Designing an antibody Fv against an HTH asnC-type domain-containing protein

The target is an HTH asnC-type domain-containing protein from Sphingomonadales: MLDAVDRRILNQLRLNARITNTALAREVGLSESACLRRLKIMEKSGVIRGYTAVVAGVDTDEGTVAIVQVELLRQSEEYLSRFEAAMRKHAQIREWYLLTGMGDYLLRVQIADMEDYATFHREVLSRLPGVSRITSSFAMRSHRKA

The starting Fv, with its heavy and light chains each numbered sequentially: VH: QVQLQESGPGLVKPSETLSLTCTVSGFSVTNAIVHWVRQAPGKGLEWLGVILEEDLAFYNTPFTSRLTISVDTSKNQFSLKLSSVTAADTAVYYCARHGNRAMSHWGQGTLVTVSS VL: EIVLTQSPDFQSVTPKEKVTITCRASQSVGKKLHWYQQKPDQSPKLLIKHATELHSGIPSRFSGSGSGTDFTLTINSLEAEDAATYYCQQSILGSITFGQGTKLEIK

Predicted structure:
């Protein structure tokens, strides 16, 4: 069970995962050894599932985001699994969601410009297995919280 | 040399469909990106839409219900159809090739007048 | 829709002067802003792409600057042949628009 101090540690890590143990301990009011112990317990238990980097060029704000809705010809688990495996091969597809309702998948795709989208549409989207329809919208503004 | 040439009727009656052709040379129409832009007499430039490939076109919002842009690779031609025209659609119409982030090559334009 | 507002609408200029034309976007377009020149009865001609890059074959007296919402086209030492209407254009995918134009005339 997470206590209030554990939650403060997690909040600090959400703001800065590269905070030193010394600074983290100071921020949450613990000795360095107590802070490190709590951190290690949360890592071992799976409360902290991992760390990642935000990398320029892959996660950059320079380009735009395309929101792509993809309809599939069939929706059996076999077709869904093949489609998802194909999507994992393409770094421009940043996340996807299997939807209820009329559309099958919603994709968030990182696009640099019009030429990049044309290439992506031709070489990636049109070649994904089982696609019957592709509908794209382009974000004029976007924001993602860490 | 990259060249684009617009052609079509100079006069179209109200409520009819305006049809234009853009014939190109000096580049492959396959995977080419081409815009359509118009200019009413004495007015500024208005973007109509762009075609990125045979089944992928985007249109300026006011025209989404009336405008179709297409490509015929066998004829090296791009086409524009604008339905239900009015006098407000009177303009010089241009096709322009998109190259290296901008509309790098333009046709000479063709004037279309909508009049009864 | 991203609105581009140019200033001034019209300017009467003397050869060899430095001329500055501005373009303001209603929201950020990054560096996806381009400049075109249109002489009477001619089609537009690309001058500057991606805010600052001079297009091939365009004289070095033309330059562009800016990013985000505020952009400038500069003509250093204006020549008589530069009398034309100038347009800025943004290329955010899904929302391509032109400015209203700036007409330069020679005194």
């Amino acid at each position: 069970m997470l206590d209030a101090v554990d939650r403060r540690i997690l909040n600090q890590l959400r703001l800065n995962a590269r905070i030193t143990n010394t600074a983290l301990a100071r921020e949450v009011g613990l000795s360095e050894s107590a802070c490190l112990r709590r951190l290690k317990i949360m890592e071992k238990s799976g409360v902290i599932r991992g760390y990642t980097a935000v990398v320029a060029g892959v996660d950059t704000d320079e380009g735009t985001v395309a929101i792509v809705q993809v309809e599939l010809l069939r929706q059996s688990e076999e077709y869904l699994s093949r489609f998802e495996a194909a999507m994992r091969k393409h770094a421009q597809i940043r996340e996807w969601y299997l939807l209820t309702g009329m559309g099958d998948y919603l994709l968030r795709v990182q696009i640099a410009d019009m030429e990049d989208y044309a290439t992506f549409h031709r070489e990636v989207l049109s070649r994904l297995p089982g696609v019957s329809r592709i509908t794209s919208s382009f974000a004029m503004r976007s924001h993602r919280k860490a | 040399q990259v060249q684009l040439q617009e052609s079509g009727p100079g006069l179209v009656k109200p409520s009819e469909t305006l049809s234009l052709t853009c014939t190109v040379s000096g580049f492959s129409v396959t995977n080419a990106i081409v815009h359509w832009v118009r200019q009413a007499p004495g007015k500024g430039l208005e973007w109509l839409g762009v075609i990125l490939e045979e089944d992928l076109a985007f249109y300026n919002t006011p025209f989404t219900s009336r405008l179709t842009i297409s490509v015929d690779t066998s004829k090296n031609q791009f086409s524009l159809k604008l339905s239900s025209v009015t006098a407000a659609d009177t303009a010089v119409y241009y096709c322009a090739r998109h190259g290296n982030r901008a509309m790098s090559h333009w046709g000479q334009g063709t004037l279309v007048t909508v009049s009864s | 829709e991203i609105v581009l507002t140019q200033s001034p609408d019209f300017q009467s200029v003397t050869p060899k002067e430095k001329v500055t034309i501005t373009c303001r976007a209603s929201q950020s377009v990054g560096k996806k802003l381009h400049w075109y020149q249109q002489k009477p009865d001619q089609s537009p001609k690309l001058l500057i792409k991606h805010a600052t890059e001079l297009h091939s074959g365009i004289p070095s007296r033309f330059s562009g600057s800016g990013s985000g919402t505020d952009f400038t086209l500069t003509i250093n030492s204006l020549e008589a042949e530069d009398a034309a209407t100038y347009y800025c254009q943004q290329s955010i995918l899904g929302s391509i628009t032109f400015g209203q134009g700036t007409k330069l005339e020679i005194k």

Nothing here is measured; every structure and effect on binding is a model's prediction.

What happens with heavy I to W at position 33 and light L to I at position 93?

Result: The pair is predicted to be strongly deleterious and is dropped. Heavy I33 rests against target M114 and E115, and light L93 against target M114, Y117 and F138. The mutant cannot be placed reliably on the target. The bulky W may crowd the interface, though this trial does not separate the mutations.

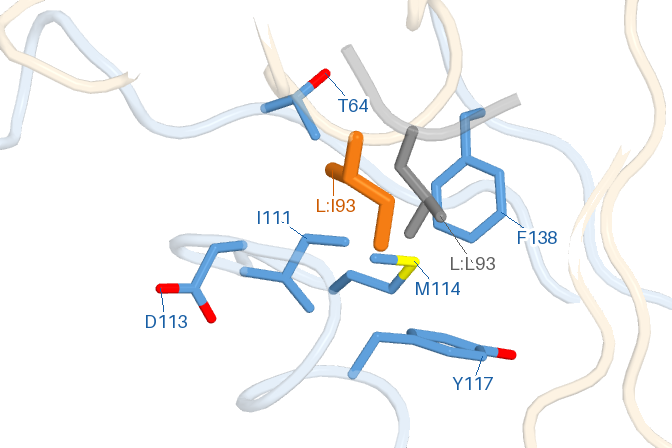
Light L to I at position 93 near target M114, Y117 and F138, with the old side chain gray, the new orange and the target blue. Only one of the repeated predictions is pictured each time, with dashes for its possible hydrogen bonds; the text goes by what most predictions agree on, which may be fewer bonds.

How does heavy L to W at position 52 fare alongside light G to A at position 94 and I to L at position 96?

Result: Predicted binding is severely impaired, so the starting design remains the incumbent. Heavy L52 lies against target M114 and A118, while light G94 grazes target F138 and light I96 grazes target M114. No dependable complex emerges afterward, possibly because the added bulk does not fit.

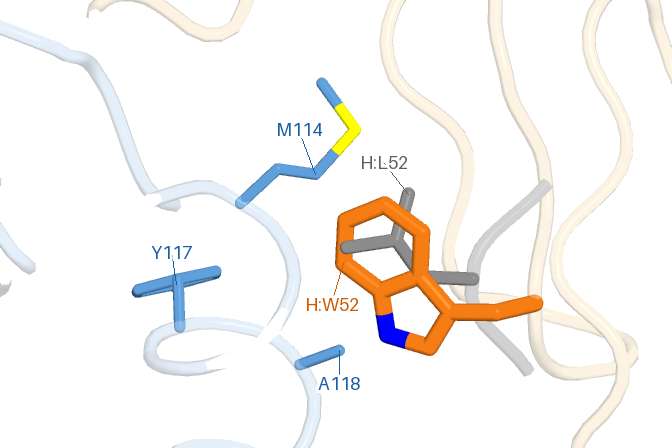
Heavy L to W at position 52, with target M114, Y117 and A118.

What about heavy N to Q at position 31 and R to K at position 101?

Result: These are predicted to be neutral and are not kept. Heavy Q31 still lies against target R122 but lacks the hydrogen bond of N31. Heavy K101 only brushes target E115, where R101 makes a backbone hydrogen bond. Neither bond seems essential.

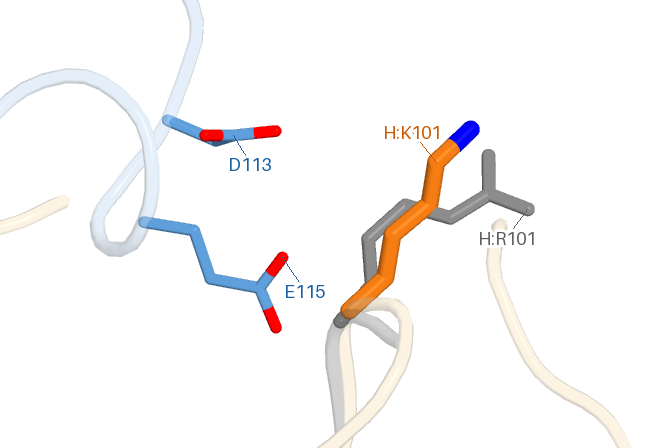
Heavy R to K at position 101, with target D113 and E115.

What follows from heavy L to A at position 56 and F to H at position 58, plus light L to I at position 93?

Result: Predicted binding is about unchanged, and the incumbent stays. Both heavy positions give up target Y117: A56 keeps target H121, while H58 keeps target F138 and adds S136. Light I93 adds target T64, and heavy I33, L52 and E53 gain packing on target A118, Y117 and H121, respectively. Gains may offset losses.

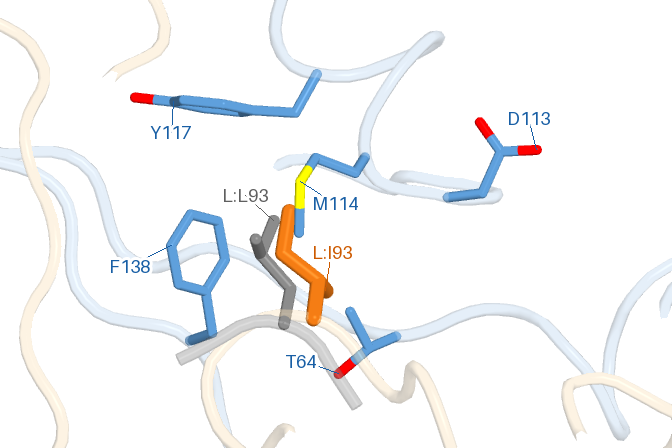
Light L to I at position 93, with target T64, M114, Y117 and F138.

What if heavy G to A at position 99 accompanies light L to I at position 93?

Result: This is predicted to improve binding and becomes the incumbent. Heavy A99, like G99, only skims target E115, but neighboring heavy N100 gains a backbone hydrogen bond to it. Light I93 trades target Y117 for D113, keeping M114 and F138. Alanine is less flexible than glycine and may steady the heavy loop, although its effect is not isolated.

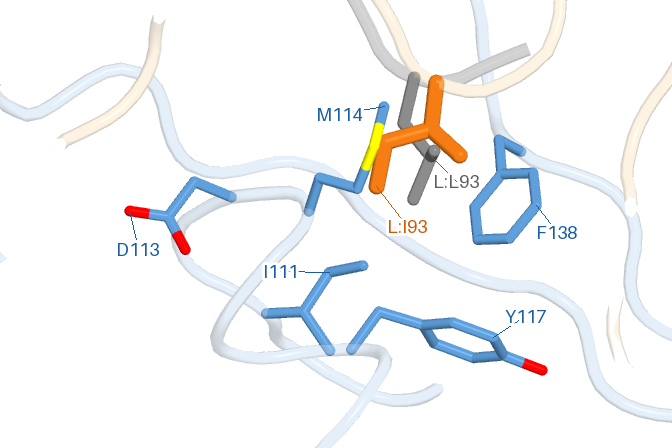
Light L to I at position 93, with target D113, M114 and F138.

How does the design respond to heavy I to P at position 33 and H to D at position 98, with light I to V at position 93?

Result: The set is predicted to be highly deleterious and is discarded. Heavy I33 and H98 both contact target M114 and E115, with H98 hydrogen-bonding to E115, and light I93 meets target D113, M114 and F138. The mutant's placement is uncertain. Heavy D98 could repel the acidic target E115, and proline could distort its own loop.

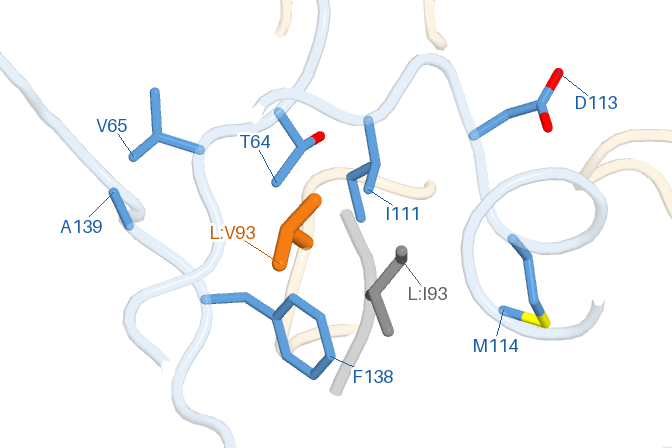
Light I to V at position 93, overlaid on the incumbent's pose near target D113, M114 and F138.

What comes of heavy E to D at position 53 and A to V at position 99, with light I to L at position 93 and S to P at position 95?

Result: They are predicted to impair binding greatly, and none is retained. The shorter heavy D53 loses the hydrogen bond to target H121, while heavy V99 still skims target E115. Light L93 leaves target D113, M114 and F138, and light Q27 loses its bond to the target M140 backbone. Heavy I33 and H98 also release target M114. New packing of light P95 on target M140, light I96 on target M114 and heavy F58 on target S136 apparently cannot compensate.

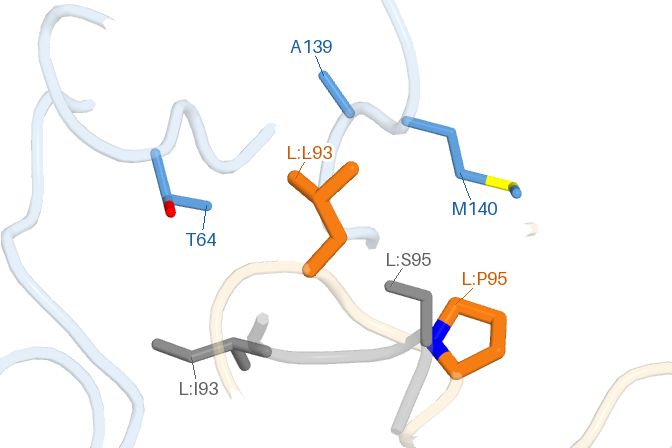
Light I to L at position 93 and S to P at position 95 near target T64, A139 and M140, with the old binder overlaid on the new pose.

What is the effect of heavy L to I at position 56 and N to F at position 100?

Result: The pair is predicted to be deleterious and is left behind. Heavy I56 keeps target H121 but loses Y117, and heavy F100 preserves the backbone hydrogen bond to target E115. Since heavy A56 also loses Y117 in a neutral trial, the contacts do not fully explain this outcome.

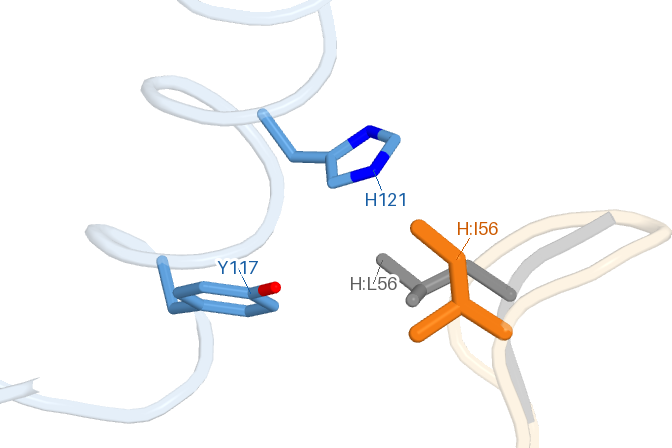
Heavy L to I at position 56, with target Y117 and H121.

What happens with heavy N to D at position 31 and L to G at position 52, plus light Q to G at position 27?

Result: Binding is predicted to be badly impaired, and the incumbent holds. Heavy N31 hydrogen-bonds to target R122, heavy L52 covers target M114 and A118, and light Q27 bonds to the target M140 backbone. The mutant has no trustworthy pose. Although D could suit an arginine partner, the glycines remove contacting side chains, plausibly leaving a gap beside target M114.

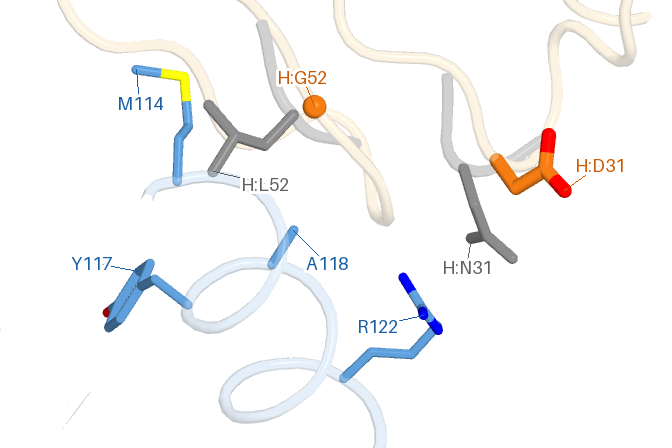
Heavy L to G at position 52 and N to D at position 31, overlaid on the incumbent's pose near target M114, A118 and R122.

How do heavy H to Y at position 35 and A to F at position 99 turn out?

Result: They are predicted to impair binding and are dropped. Heavy Y35 still meets target M114, but heavy H98 no longer does, and heavy F99 loses the faint touch on target E115. The larger rings may displace the loop carrying H98.

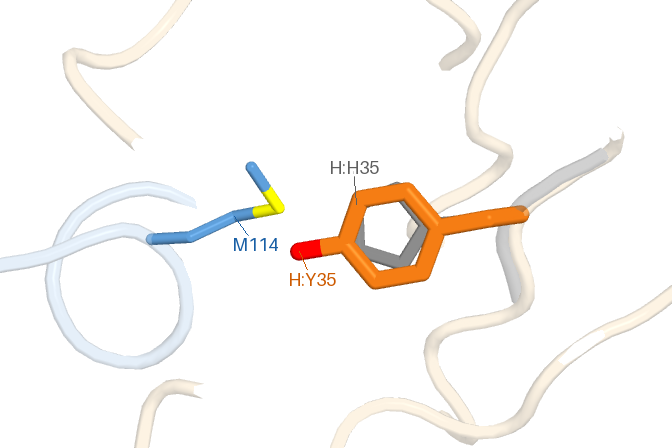
Heavy H to Y at position 35, with target M114.

What about heavy N to Y at position 31, L to G at position 52 and F to R at position 58, with light S to M at position 95?

Result: A strongly deleterious effect is predicted, leaving the incumbent in place. The original heavy residues contact target R122 (N31), M114 and A118 (L52), and Y117 and F138 (F58), while light S95 grazes target M140. New contacts cannot be assigned with confidence. Every trial replacing heavy L52 so far fares poorly, suggesting that its size matters, though it never changes alone.

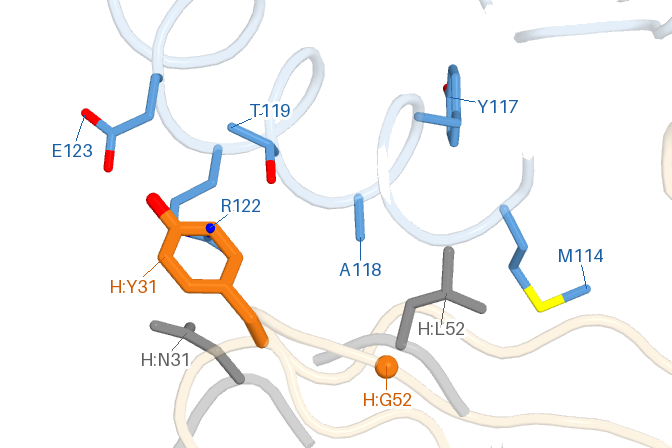
Heavy N to Y at position 31 and L to G at position 52, overlaid on the incumbent's pose near target M114, A118 and R122.

What follows from heavy N to D at position 31 and H to E at position 98, with light I to L at position 93?

Result: These are predicted to impair binding sharply and are not kept. The mutations alter heavy N31 on target R122, heavy H98 on target M114 and E115, and light I93 on target D113, M114 and F138. No reliable arrangement results. As with heavy D98, an acid facing target E115 is a plausible cause.

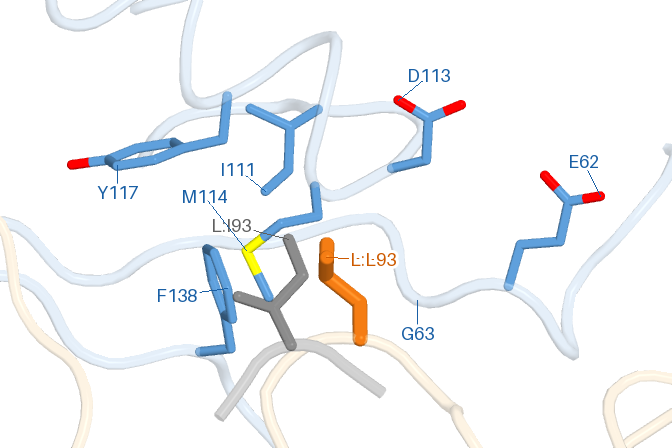
Light I to L at position 93, with target D113, M114 and F138.

What do heavy V to A at position 29, V to M at position 34 and F to N at position 58 do together with light H to Q at position 55?

Result: The combination is predicted to be neutral, so the incumbent continues. Of these sites, only heavy 58 touches the target steadily, and N there keeps target F138 while releasing Y117. Light I93 gains target T64, and light Q27 loses its bond to target M140. An aromatic ring at heavy 58 appears dispensable.

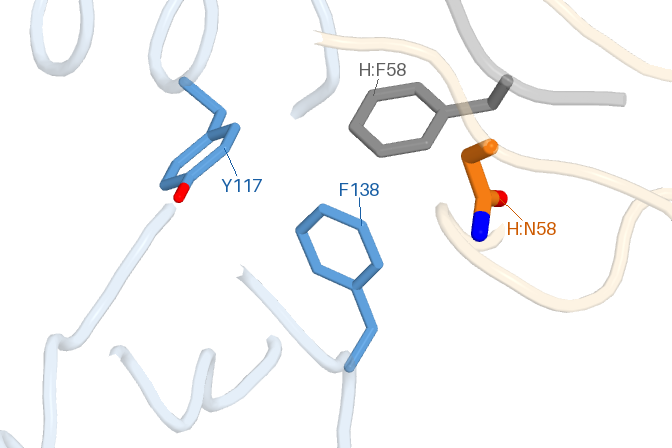
Heavy F to N at position 58, with target Y117 and F138.

What if heavy F to N at position 58 comes with heavy S to N at position 104 and light G to M at position 94?

Result: This is predicted to be beneficial, and all three mutations carry forward. Light M94 settles against target M114 and F138, where G94 has no steady contact. Heavy N58 again keeps only target F138, and heavy 104 stays off the target. Meanwhile light I93 releases target M114, and hydrogen bonds disappear from heavy H98 to target E115 and from light Q27 to target M140. Flexible, nonpolar methionine may more than repay these losses, though heavy N104 could contribute indirectly.

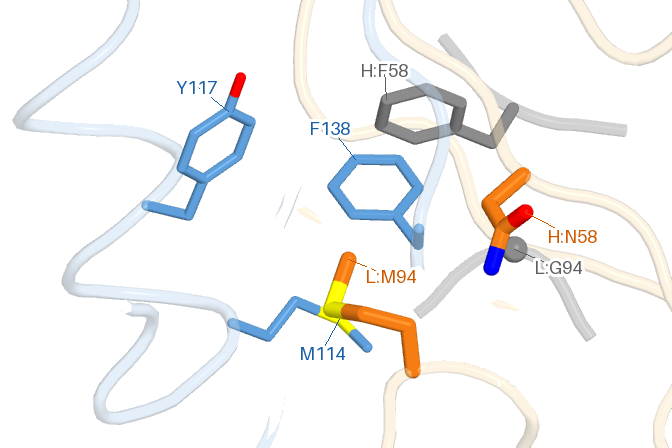
Heavy F to N at position 58 and light G to M at position 94, with target M114, Y117 and F138.

How does heavy H to N at position 98 fare with light M to G at position 94?

Result: Predicted binding is greatly impaired, and both are discarded. Heavy N98 hydrogen-bonds to target E115 but lacks the histidine's packing on M114 and E115. Light G94 merely brushes target F138 and M140. Light I93 moves onto target M114 and F138, but this seems a poor substitute for the lost ring and methionine.

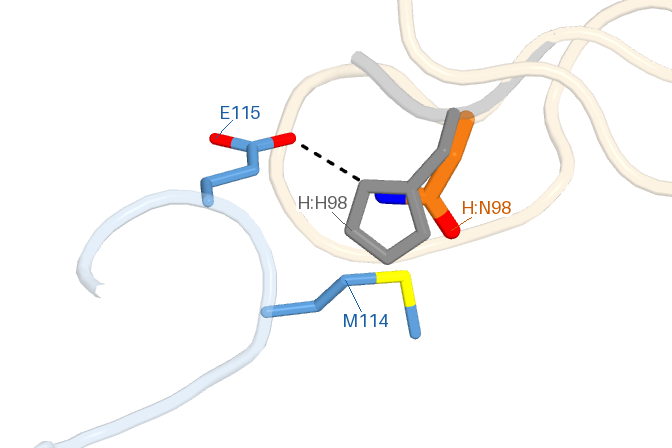
Heavy H to N at position 98, with target M114 and E115.

What comes of heavy E to P at position 54, A to T at position 57 and N to K at position 100, plus light K to T at position 31?

Result: The set is predicted to improve binding and becomes the incumbent. Heavy K100 keeps the backbone hydrogen bond to target E115, and heavy T57 newly grazes target F138. Heavy 54 and light 31 make no steady contact before or after. The contacts explain little, but a more positive heavy chain may suit target D113 and E115, and proline may stiffen its loop.

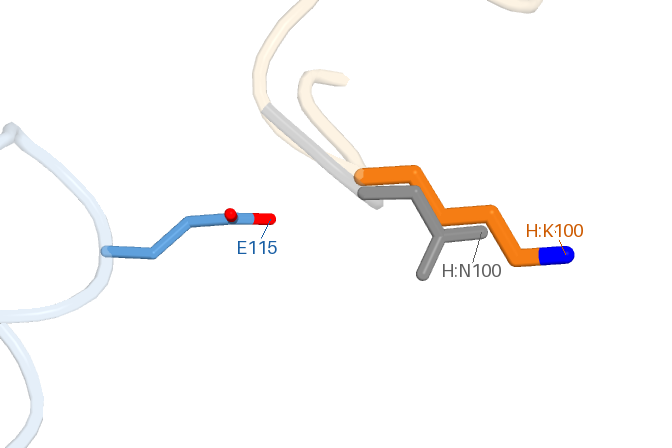
Heavy N to K at position 100, with target E115.

What happens with heavy N to H at position 58, plus light H to Q at position 55 and M to P at position 94?

Result: The mutations are predicted to be deleterious and are not adopted. Heavy H58 adds target S136 to F138, and light P94 still meets target M114 and F138. Heavy E53 and D55 gain contact with target H121, and light Q27 regains its bond to target M140, but heavy L56 loses target F138. Rigid proline may fit less well than methionine; the contacts leave the cause open.

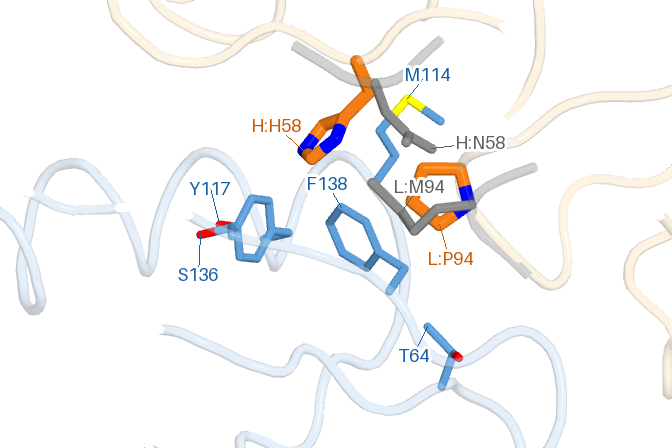
Light M to P at position 94 and heavy N to H at position 58, with target M114, S136 and F138.

The best design, predicted to bind far better than the start, carries heavy P54, T57, N58, A99, K100 and N104 and light T31, I93 and M94: VH: QVQLQESGPGLVKPSETLSLTCTVSGFSVTNAIVHWVRQAPGKGLEWLGVILEPDLTNYNTPFTSRLTISVDTSKNQFSLKLSSVTAADTAVYYCARHAKRAMNHWGQGTLVTVSS VL: EIVLTQSPDFQSVTPKEKVTITCRASQSVGTKLHWYQQKPDQSPKLLIKHATELHSGIPSRFSGSGSGTDFTLTINSLEAEDAATYYCQQSIIMSITFGQGTKLEIK

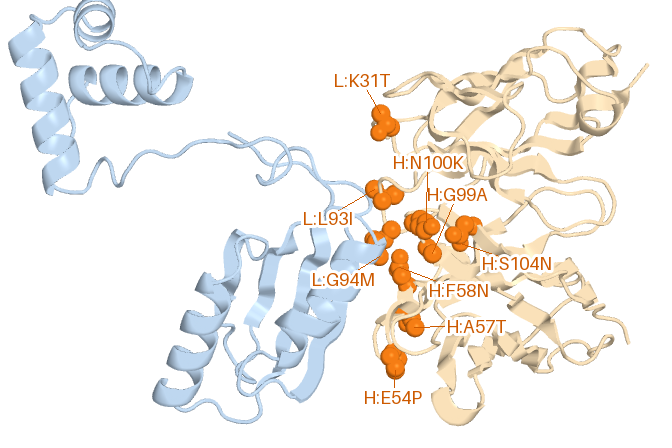
The final complex, with the target pale blue, the binder pale orange and the mutated side chains as orange spheres.

The predictions favor close, largely nonpolar packing around target M114, supplied by heavy I33, H35, V50, L52 and H98 and light M94. Light M94 also reaches target F138, as do heavy N58, which need not be aromatic, and heavy L56, which covers target Y117 and H121 too.

Around this core they favor complementary polar groups. Heavy N31 hydrogen-bonds to target R122, heavy E53 forms a salt bridge with it, and heavy R101 forms one with target D113. Heavy K100 and R101 make backbone hydrogen bonds to target E115, and light K32 bonds to the target A112 backbone.

Because the mutations come in groups, the warnings are inferences. The predictions disfavor W or P at heavy 33, W or G at heavy 52, and larger side chains at heavy 35 and 99. They also argue against giving up light M94 or replacing heavy H98, particularly with an acid next to target E115.